A minibinder against precorrin-2 dehydrogenase

The starting design was an 85-residue minibinder that paired its single strand with a strand of precorrin-2 dehydrogenase from Porcincola intestinalis, with helices packed alongside.

Target: MDRDKEKKSQAPCRLLPVLINLSDKHVCVIGGAPEAERYARFLAACTRHLSVLCEEASEELQAMAGGGRLSLLKQSYSREALYGMDVVFCVSGSEALIRDVSAICRTMGITLYTAGRPDKSDFMLDTDLLTD

Starting design: SALARLQGLISTAGDDEDLDGEIPVWVPADDDVDEDDVRAALDLSRERRRMSDAERTRVLRERFPELSESAVRAIVRWFRKRRAQ

Modelled complex:
């Protein structure tokens, strides 16, 4: 194993690993199947205040909502759904939706993660953690 | 900066076993982060899954000297807890 290549490729890393605590934070997942379920399962264990906004809710999301694990907002995206949120996970959607969510989160000081879009995200997440 | 925007979310909790809401994330240190930097960070995250607590502590301090001692302990604690599950 080439130690010099490994050190050079990883140092100095311009991304810092940090631990964030979502327990008391209002978290909103925006998107549809299958990503909404994937993130909802992970985040429901992390926060007491999880909302999921989607136009069509899978059987799993409806069951989670019925069990009190999340608040389900079965509707089209609207800016009002972001009011009062601390962190937004935009996990699927059109380019127009992604742009609007990004603009509103920036204006309101909401922390934003956009799946597959580092340029529209305040932090990166190792998505392997979602399946483990 | 991205780090400034996350300040209210950053965990520095000690050894409290009830911290269910914690997740590890990667935060841009400056505005010049590109996709190669993201890939390198994610590769490092995956590479570290097998590390002992001592190895992880040493790697975090060596590669990220700007992290406080409590931040390093919190990250190491999180991975220890996940390994026990």
């Amino acid at each position: 194993m080439d130690r010099d290549k490994e050190k050079k490729s990883q140092a100095p890393c311009r991304l810092l690993p940090v631990l964030i605590n979502l327990s008391d934070k209002h978290v909103c997942v925006i998107g549809g199947a299958p990503e909404a379920e994937r993130y909802a399962r992970f985040l429901a264990a992390c926060t007491r205040h999880l909302s999921v906004l989607c136009e069509e809710a899978s059987e799993e999301l409806q069951a989670m909502a019925g069990g009190g694990r999340l608040s389900l907002l079965k509707q089209s995206y609207s800016r009002e759904a972001l009011y009062g949120m601390d962190v937004v996970f935009c996990v699927s959607g059109s380019e127009a939706l992604i742009r609007d969510v990004s603009a509103i989160c920036r204006t309101m000081g909401i922390t934003l993660y956009t799946a597959g879009r580092p340029d529209k995200s305040d932090f990166m997440l190792d998505t392997d953690l979602l399946t483990d | 900066s991205a780090l400034a925007r996350l300040q209210g979310l950053i965990s520095t909790a000690g050894d409290d076993e009830d911290l269910d809401g914690e997740i590890p994330v990667w935060v841009p240190a400056d505005d010049d982060v590109d996709e190669d930097d993201v890939r390198a960070a994610l590769d490092l995250s995956r590479e570290r899954r097998r590390m002992s607590d001592a190895e992880r502590t040493r790697v975090l301090r060596e590669r990220f000297p700007e992290l406080s001692e409590s931040a390093v302990r919190a990250i190491v604690r999180w991975f220890r807890k996940r390994r026990a599950q």

The binder's strand, Glu22 to Pro28, followed the target's largely hydrophobic stretch from Leu15 to Leu22. Binder Arg46 and Arg49 formed salt bridges with target Asp126 and Asp128. Every structure and binding outcome here came from prediction, not measurement. Each round mutated the working design, the best so far, and only improvements were kept.

Round 1 changed aspartate 30 to glutamate and valine 38 to asparagine. The aspartate had paired with target Arg14, and the valine had touched target Leu15, Pro118 and Met124. Predicted binding was reduced. The salt bridge survived, but the asparagine lost Pro118, suggesting that an amide suited this nonpolar patch poorly.

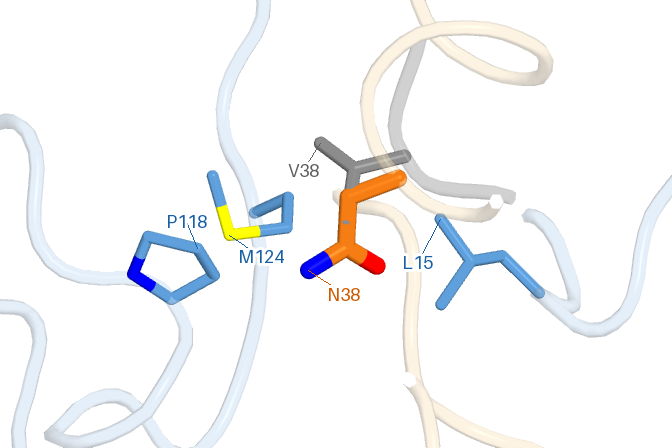
Valine 38 (gray, old) to asparagine (orange, new), with target Leu15, Pro118 and Met124 (blue). Dashes in these pictures mark polar contacts in a single prediction; the description keeps to bonds found in a majority of the models.

Round 2 took leucine 9 to phenylalanine and alanine 29 to proline. The leucine had nestled among target Ile20, Lys25, Val87 and Thr111, while the alanine shared a backbone hydrogen bond with target Arg14. Predicted affinity was far lower, and the binder could not be placed reliably. Either the ring's bulk or proline's lack of an amide hydrogen might have been responsible.

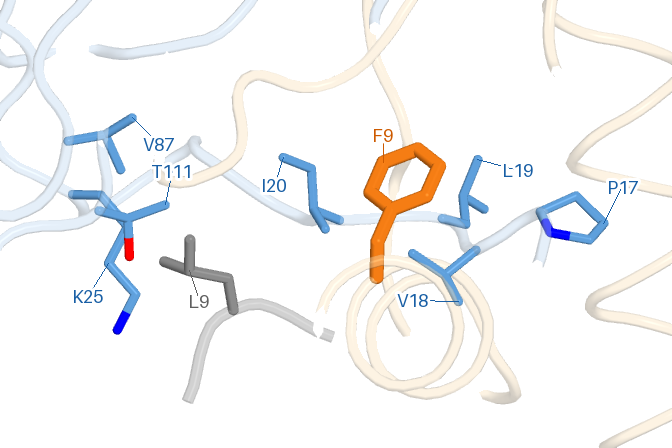
Leucine 9 to phenylalanine, overlaid on the earlier pose near target Ile20, Val87 and Thr111.

Round 3 changed alanine 74 to serine and isoleucine 75 to proline. The alanine had grazed target Leu19, and the isoleucine had rested against target Pro17. The variant was expected to be a weaker binder. Neither replacement held a lasting contact, and proline probably disturbed the helix.

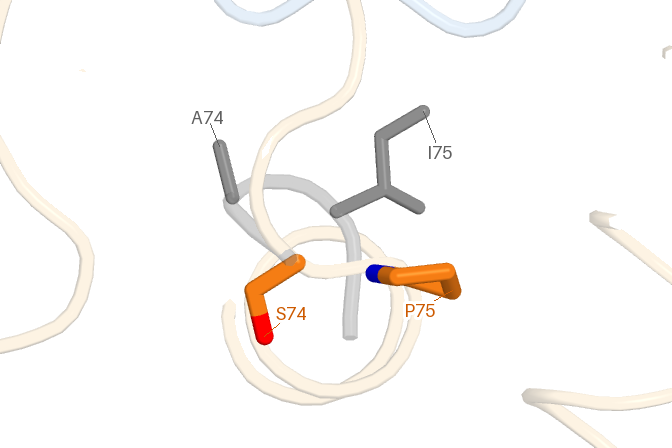
Isoleucine 75 to proline and alanine 74 to serine, with the old binder overlaid on the new pose.

Round 4 combined alanine 2 to proline with serine 11 to alanine. The old alanine had brushed target Asp122, and the serine had bonded to target Leu19 through its backbone. Predicted binding was essentially unchanged. Binder Ala11 only skimmed the target and Pro2 had no regular partner, so the old contacts appeared dispensable.

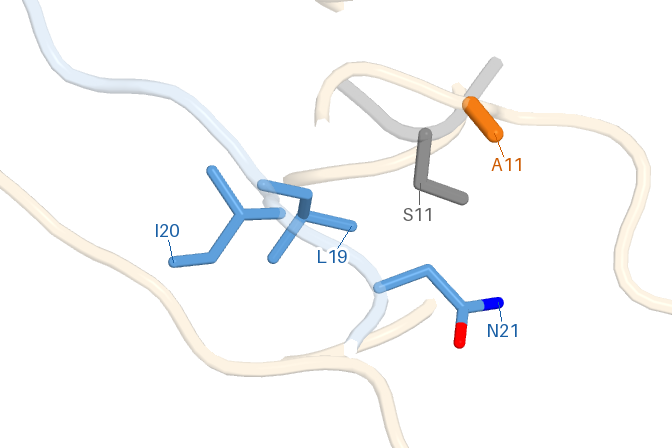
Serine 11 to alanine, beside target Leu19, Ile20 and Asn21.

Round 5 repeated serine 11 to alanine and added tryptophan 26 to isoleucine. The tryptophan had spanned target Leu15, Leu16, Pro17 and Met124. Predicted affinity fell sharply. The alanine retained the serine's contacts this time, whereas the isoleucine packed against only Leu15 and Pro17, pointing to the missing ring.

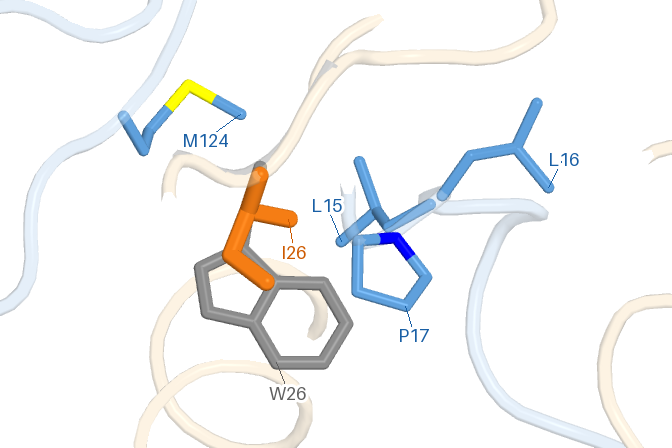
Tryptophan 26 to isoleucine, with target Leu15, Leu16, Pro17 and Met124.

Round 6 shortened leucine 9 to valine and isoleucine 23 to valine. Both had touched target Ile20, and the isoleucine also met target Leu22 and Phe42. Predicted affinity stayed about level. Binder Val9 lost target Val87 and Thr111, while binder Val23 traded packing against target Ile20 for Cys46. Both sites seemed to tolerate smaller hydrophobic groups.

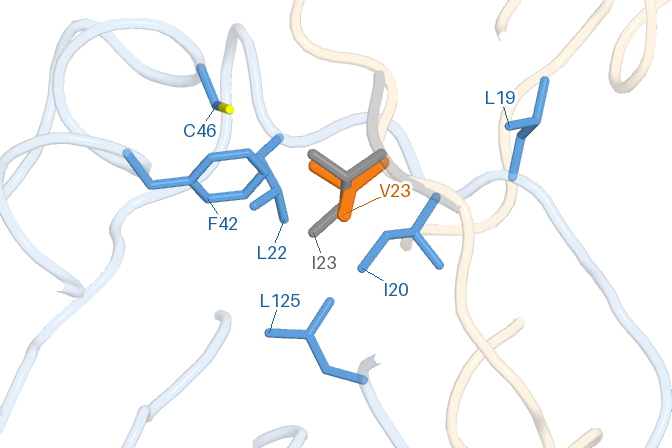
Isoleucine 23 to valine, among target Ile20, Leu22, Phe42 and Cys46.

Round 7 changed glycine 21 to asparagine, in a loop whose backbone had bonded to target Leu22. Predicted binding was reduced. The asparagine hydrogen-bonded to target Ser23, but the backbone bond disappeared, as did binder Ile23's packing against target Ile20. A side chain here probably displaced the entrance to the strand.

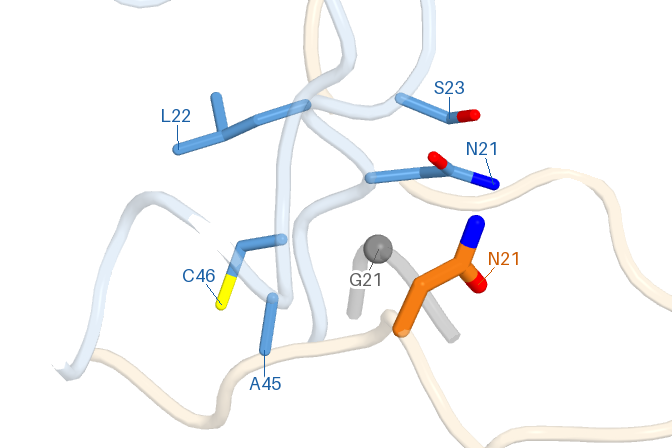
Glycine 21 to asparagine, near target Leu22 and Ser23.

Round 8 took isoleucine 23 to serine and glutamate 47 to lysine. The isoleucine had occupied the patch by target Phe42; the glutamate had no consistent target partner. A much weaker binder was predicted, with no dependable pose. Putting a small polar group in a hydrophobic site was the likelier cause, though the mutations were not separated.

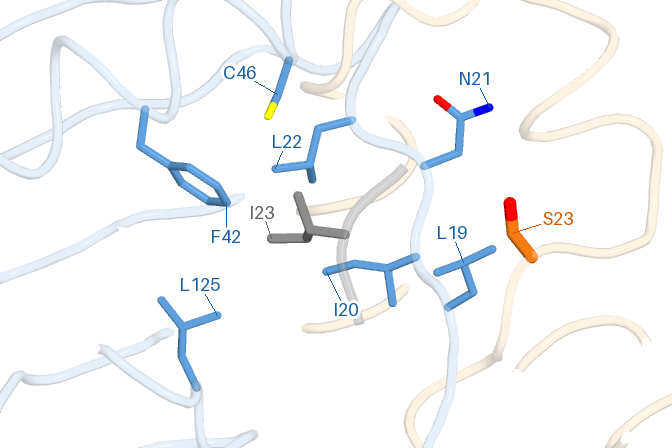
Isoleucine 23 to serine, overlaid on the earlier pose near target Ile20, Leu22 and Phe42.

Round 9 tested tryptophan 26 to isoleucine alone, at its site across target Leu15 to Pro17 and Met124. Predicted binding was greatly reduced. The isoleucine reached the same residues, but the binder's Asp37, Val38 and Ser45 each lost a contact. The broad indole may have both covered the target and supported that helix.

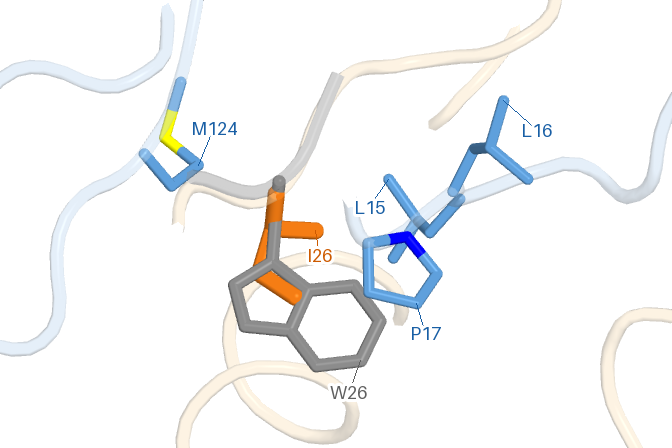
Tryptophan 26 to isoleucine, facing target Leu15, Leu16, Pro17 and Met124.

Round 10 changed leucine 9 to methionine and valine 25 to leucine. Both had lain against target Ile20, the valine also against target Phe123. Predicted affinity scarcely moved. Both backbone bonds and most packing persisted, consistent with some freedom in aliphatic side-chain shape.

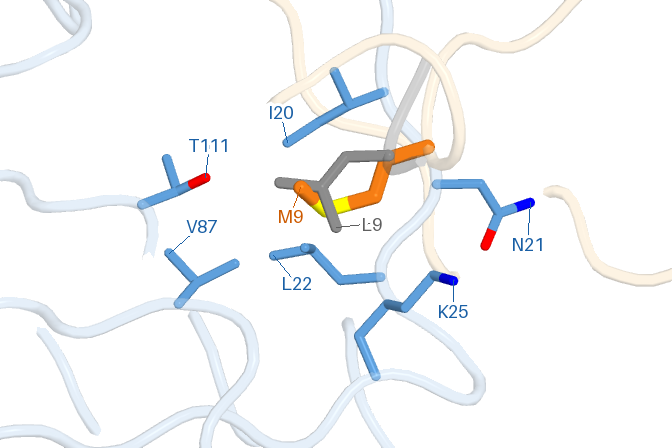
Leucine 9 to methionine, among target Ile20, Lys25, Val87 and Thr111.

Round 11 took glycine 21 to glutamine, again at the backbone bond to target Leu22. The variant was expected to bind far more weakly. Like asparagine, glutamine engaged target Ser23 instead, and now binder Glu22 and Ile23 both lost packing. The loop seemed to need glycine's small size or flexibility.

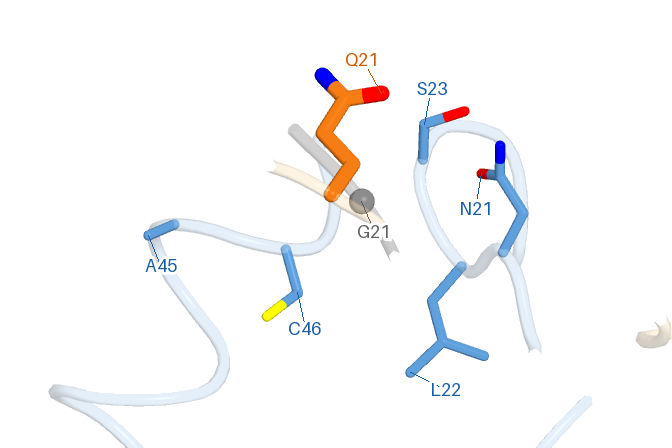
Glycine 21 to glutamine, near target Asn21, Leu22 and Ser23.

Round 12 changed aspartate 37 to alanine, where the acid had lain against target Arg14. Predicted binding was effectively unchanged. The alanine touched target Leu15 instead, perhaps offsetting the loss.

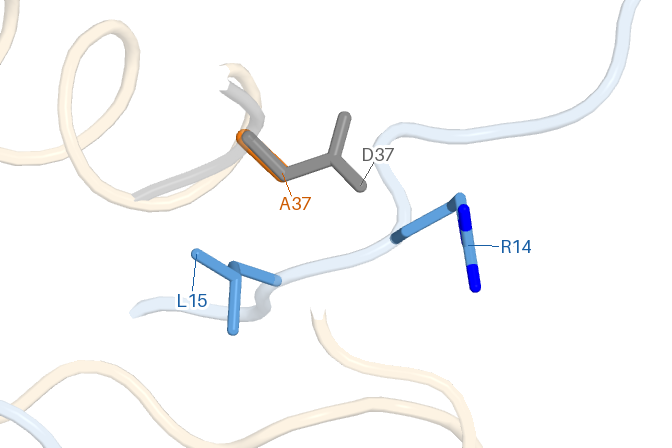
Aspartate 37 to alanine, with target Arg14 and Leu15.

Round 13 combined proline 24 to leucine with aspartate 30 to glutamine. The proline had touched target Leu19 and Leu129, and the aspartate had bridged to target Arg14. Predicted binding improved, and both mutations entered the working design. The leucine met target Pro17 and Leu19, while the glutamine hydrogen-bonded to Arg14. Leucine may have suited the strand better than proline, but neither mutation was tested alone.

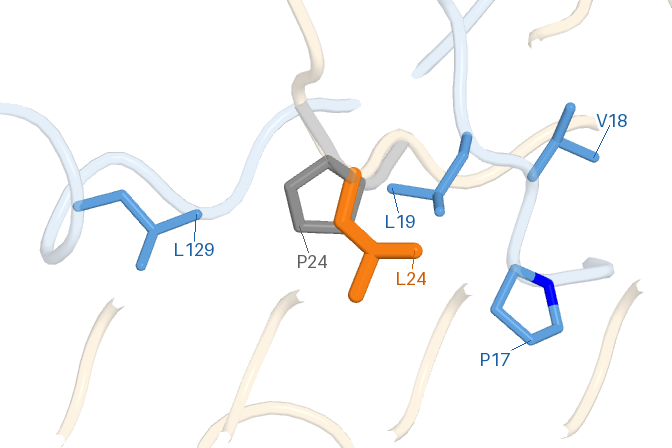
Proline 24 to leucine, with target Pro17, Val18, Leu19 and Leu129.

Round 14 changed glutamate 22 to tyrosine, where the acid had lain across target Leu19 and Asn21. Predicted affinity was higher, and the mutation was kept. Tyrosine retained both partners and added target Ile20. Its ring probably matched this mostly nonpolar surface better than a carboxylate.

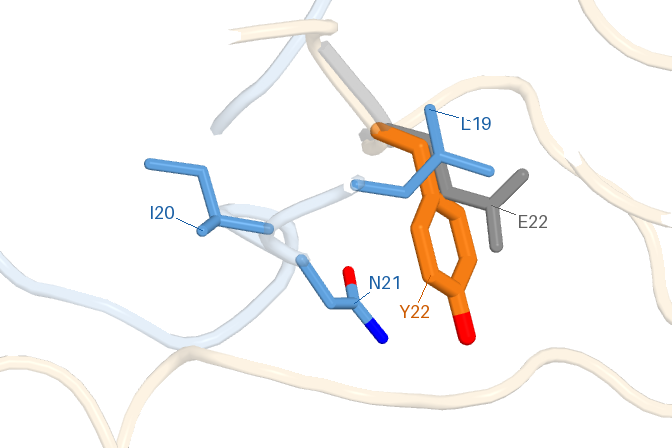
Glutamate 22 to tyrosine, beside target Leu19, Ile20 and Asn21.

Round 15 took arginine 48 to leucine and glutamate 66 to isoleucine. The arginine had just reached target Pro17, and the glutamate had leaned on target Leu16. The result was expected to be a stronger binder and became the working design. The leucine made no persistent contact and the isoleucine only grazed Leu16, so the contacts did not explain the gain.

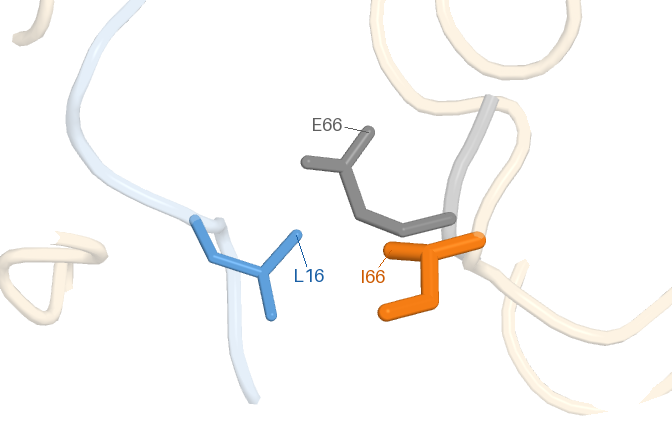
Glutamate 66 to isoleucine, near target Leu16.

Round 16 changed leucine 3 to glutamine and arginine 63 to methionine. The leucine had brushed target Leu16 and Val18, and the arginine target Ala11 to Cys13. Predicted binding remained about the same, so neither was kept. Only a glancing contact between the methionine and Cys13 remained, suggesting that both positions were peripheral.

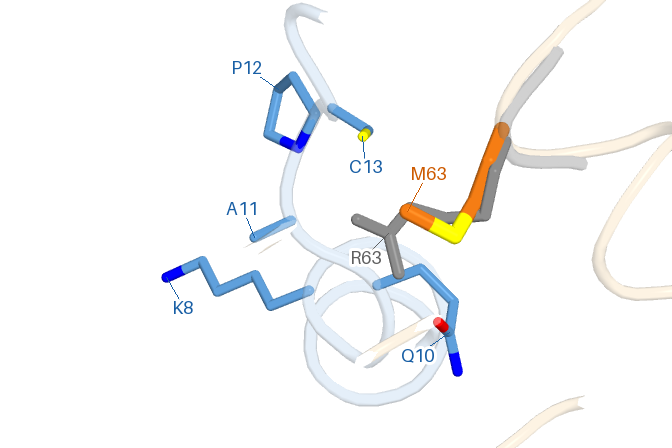
Arginine 63 to methionine, near target Ala11, Pro12 and Cys13.

The best design was that of round 15, carrying Tyr22, Leu24, Gln30, Leu48 and Ile66. Its interface was confidently modelled, and its predicted binding was greatly improved over the start.

Final design: SALARLQGLISTAGDDEDLDGYILVWVPAQDDVDEDDVRAALDLSRELRRMSDAERTRVLRERFPILSESAVRAIVRWFRKRRAQ

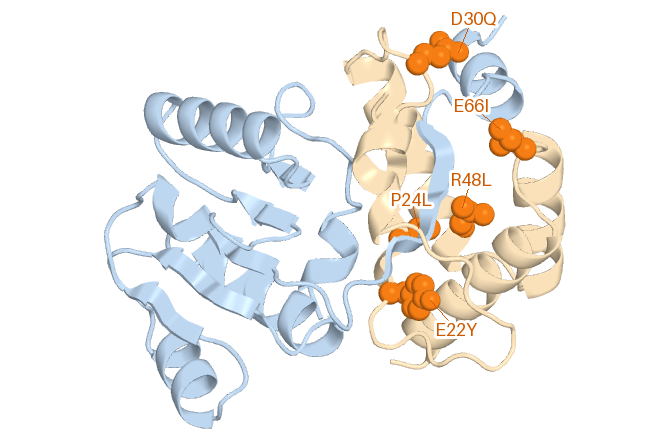
The final complex, with the target pale blue, the binder pale orange and the mutated side chains as orange spheres.

For this target, the predictions favored a backbone-paired strand with broad nonpolar coverage. On the binder, that meant glycine at 21, tyrosine at 22, aliphatic side chains at 23 and 25, and tryptophan at 26, flanked by leucine, valine or methionine at 9. Binder Leu24 with Gln30, and Leu48 with Ile66, were favored as pairs.

The predictions argued against replacing binder Gly21 with asparagine or glutamine, even for a new hydrogen bond, and against shrinking Trp26 to isoleucine. Less certainly, since these came in double mutations, they disfavored polar residues at 23 and 38, phenylalanine at 9, and proline at 29 or 75.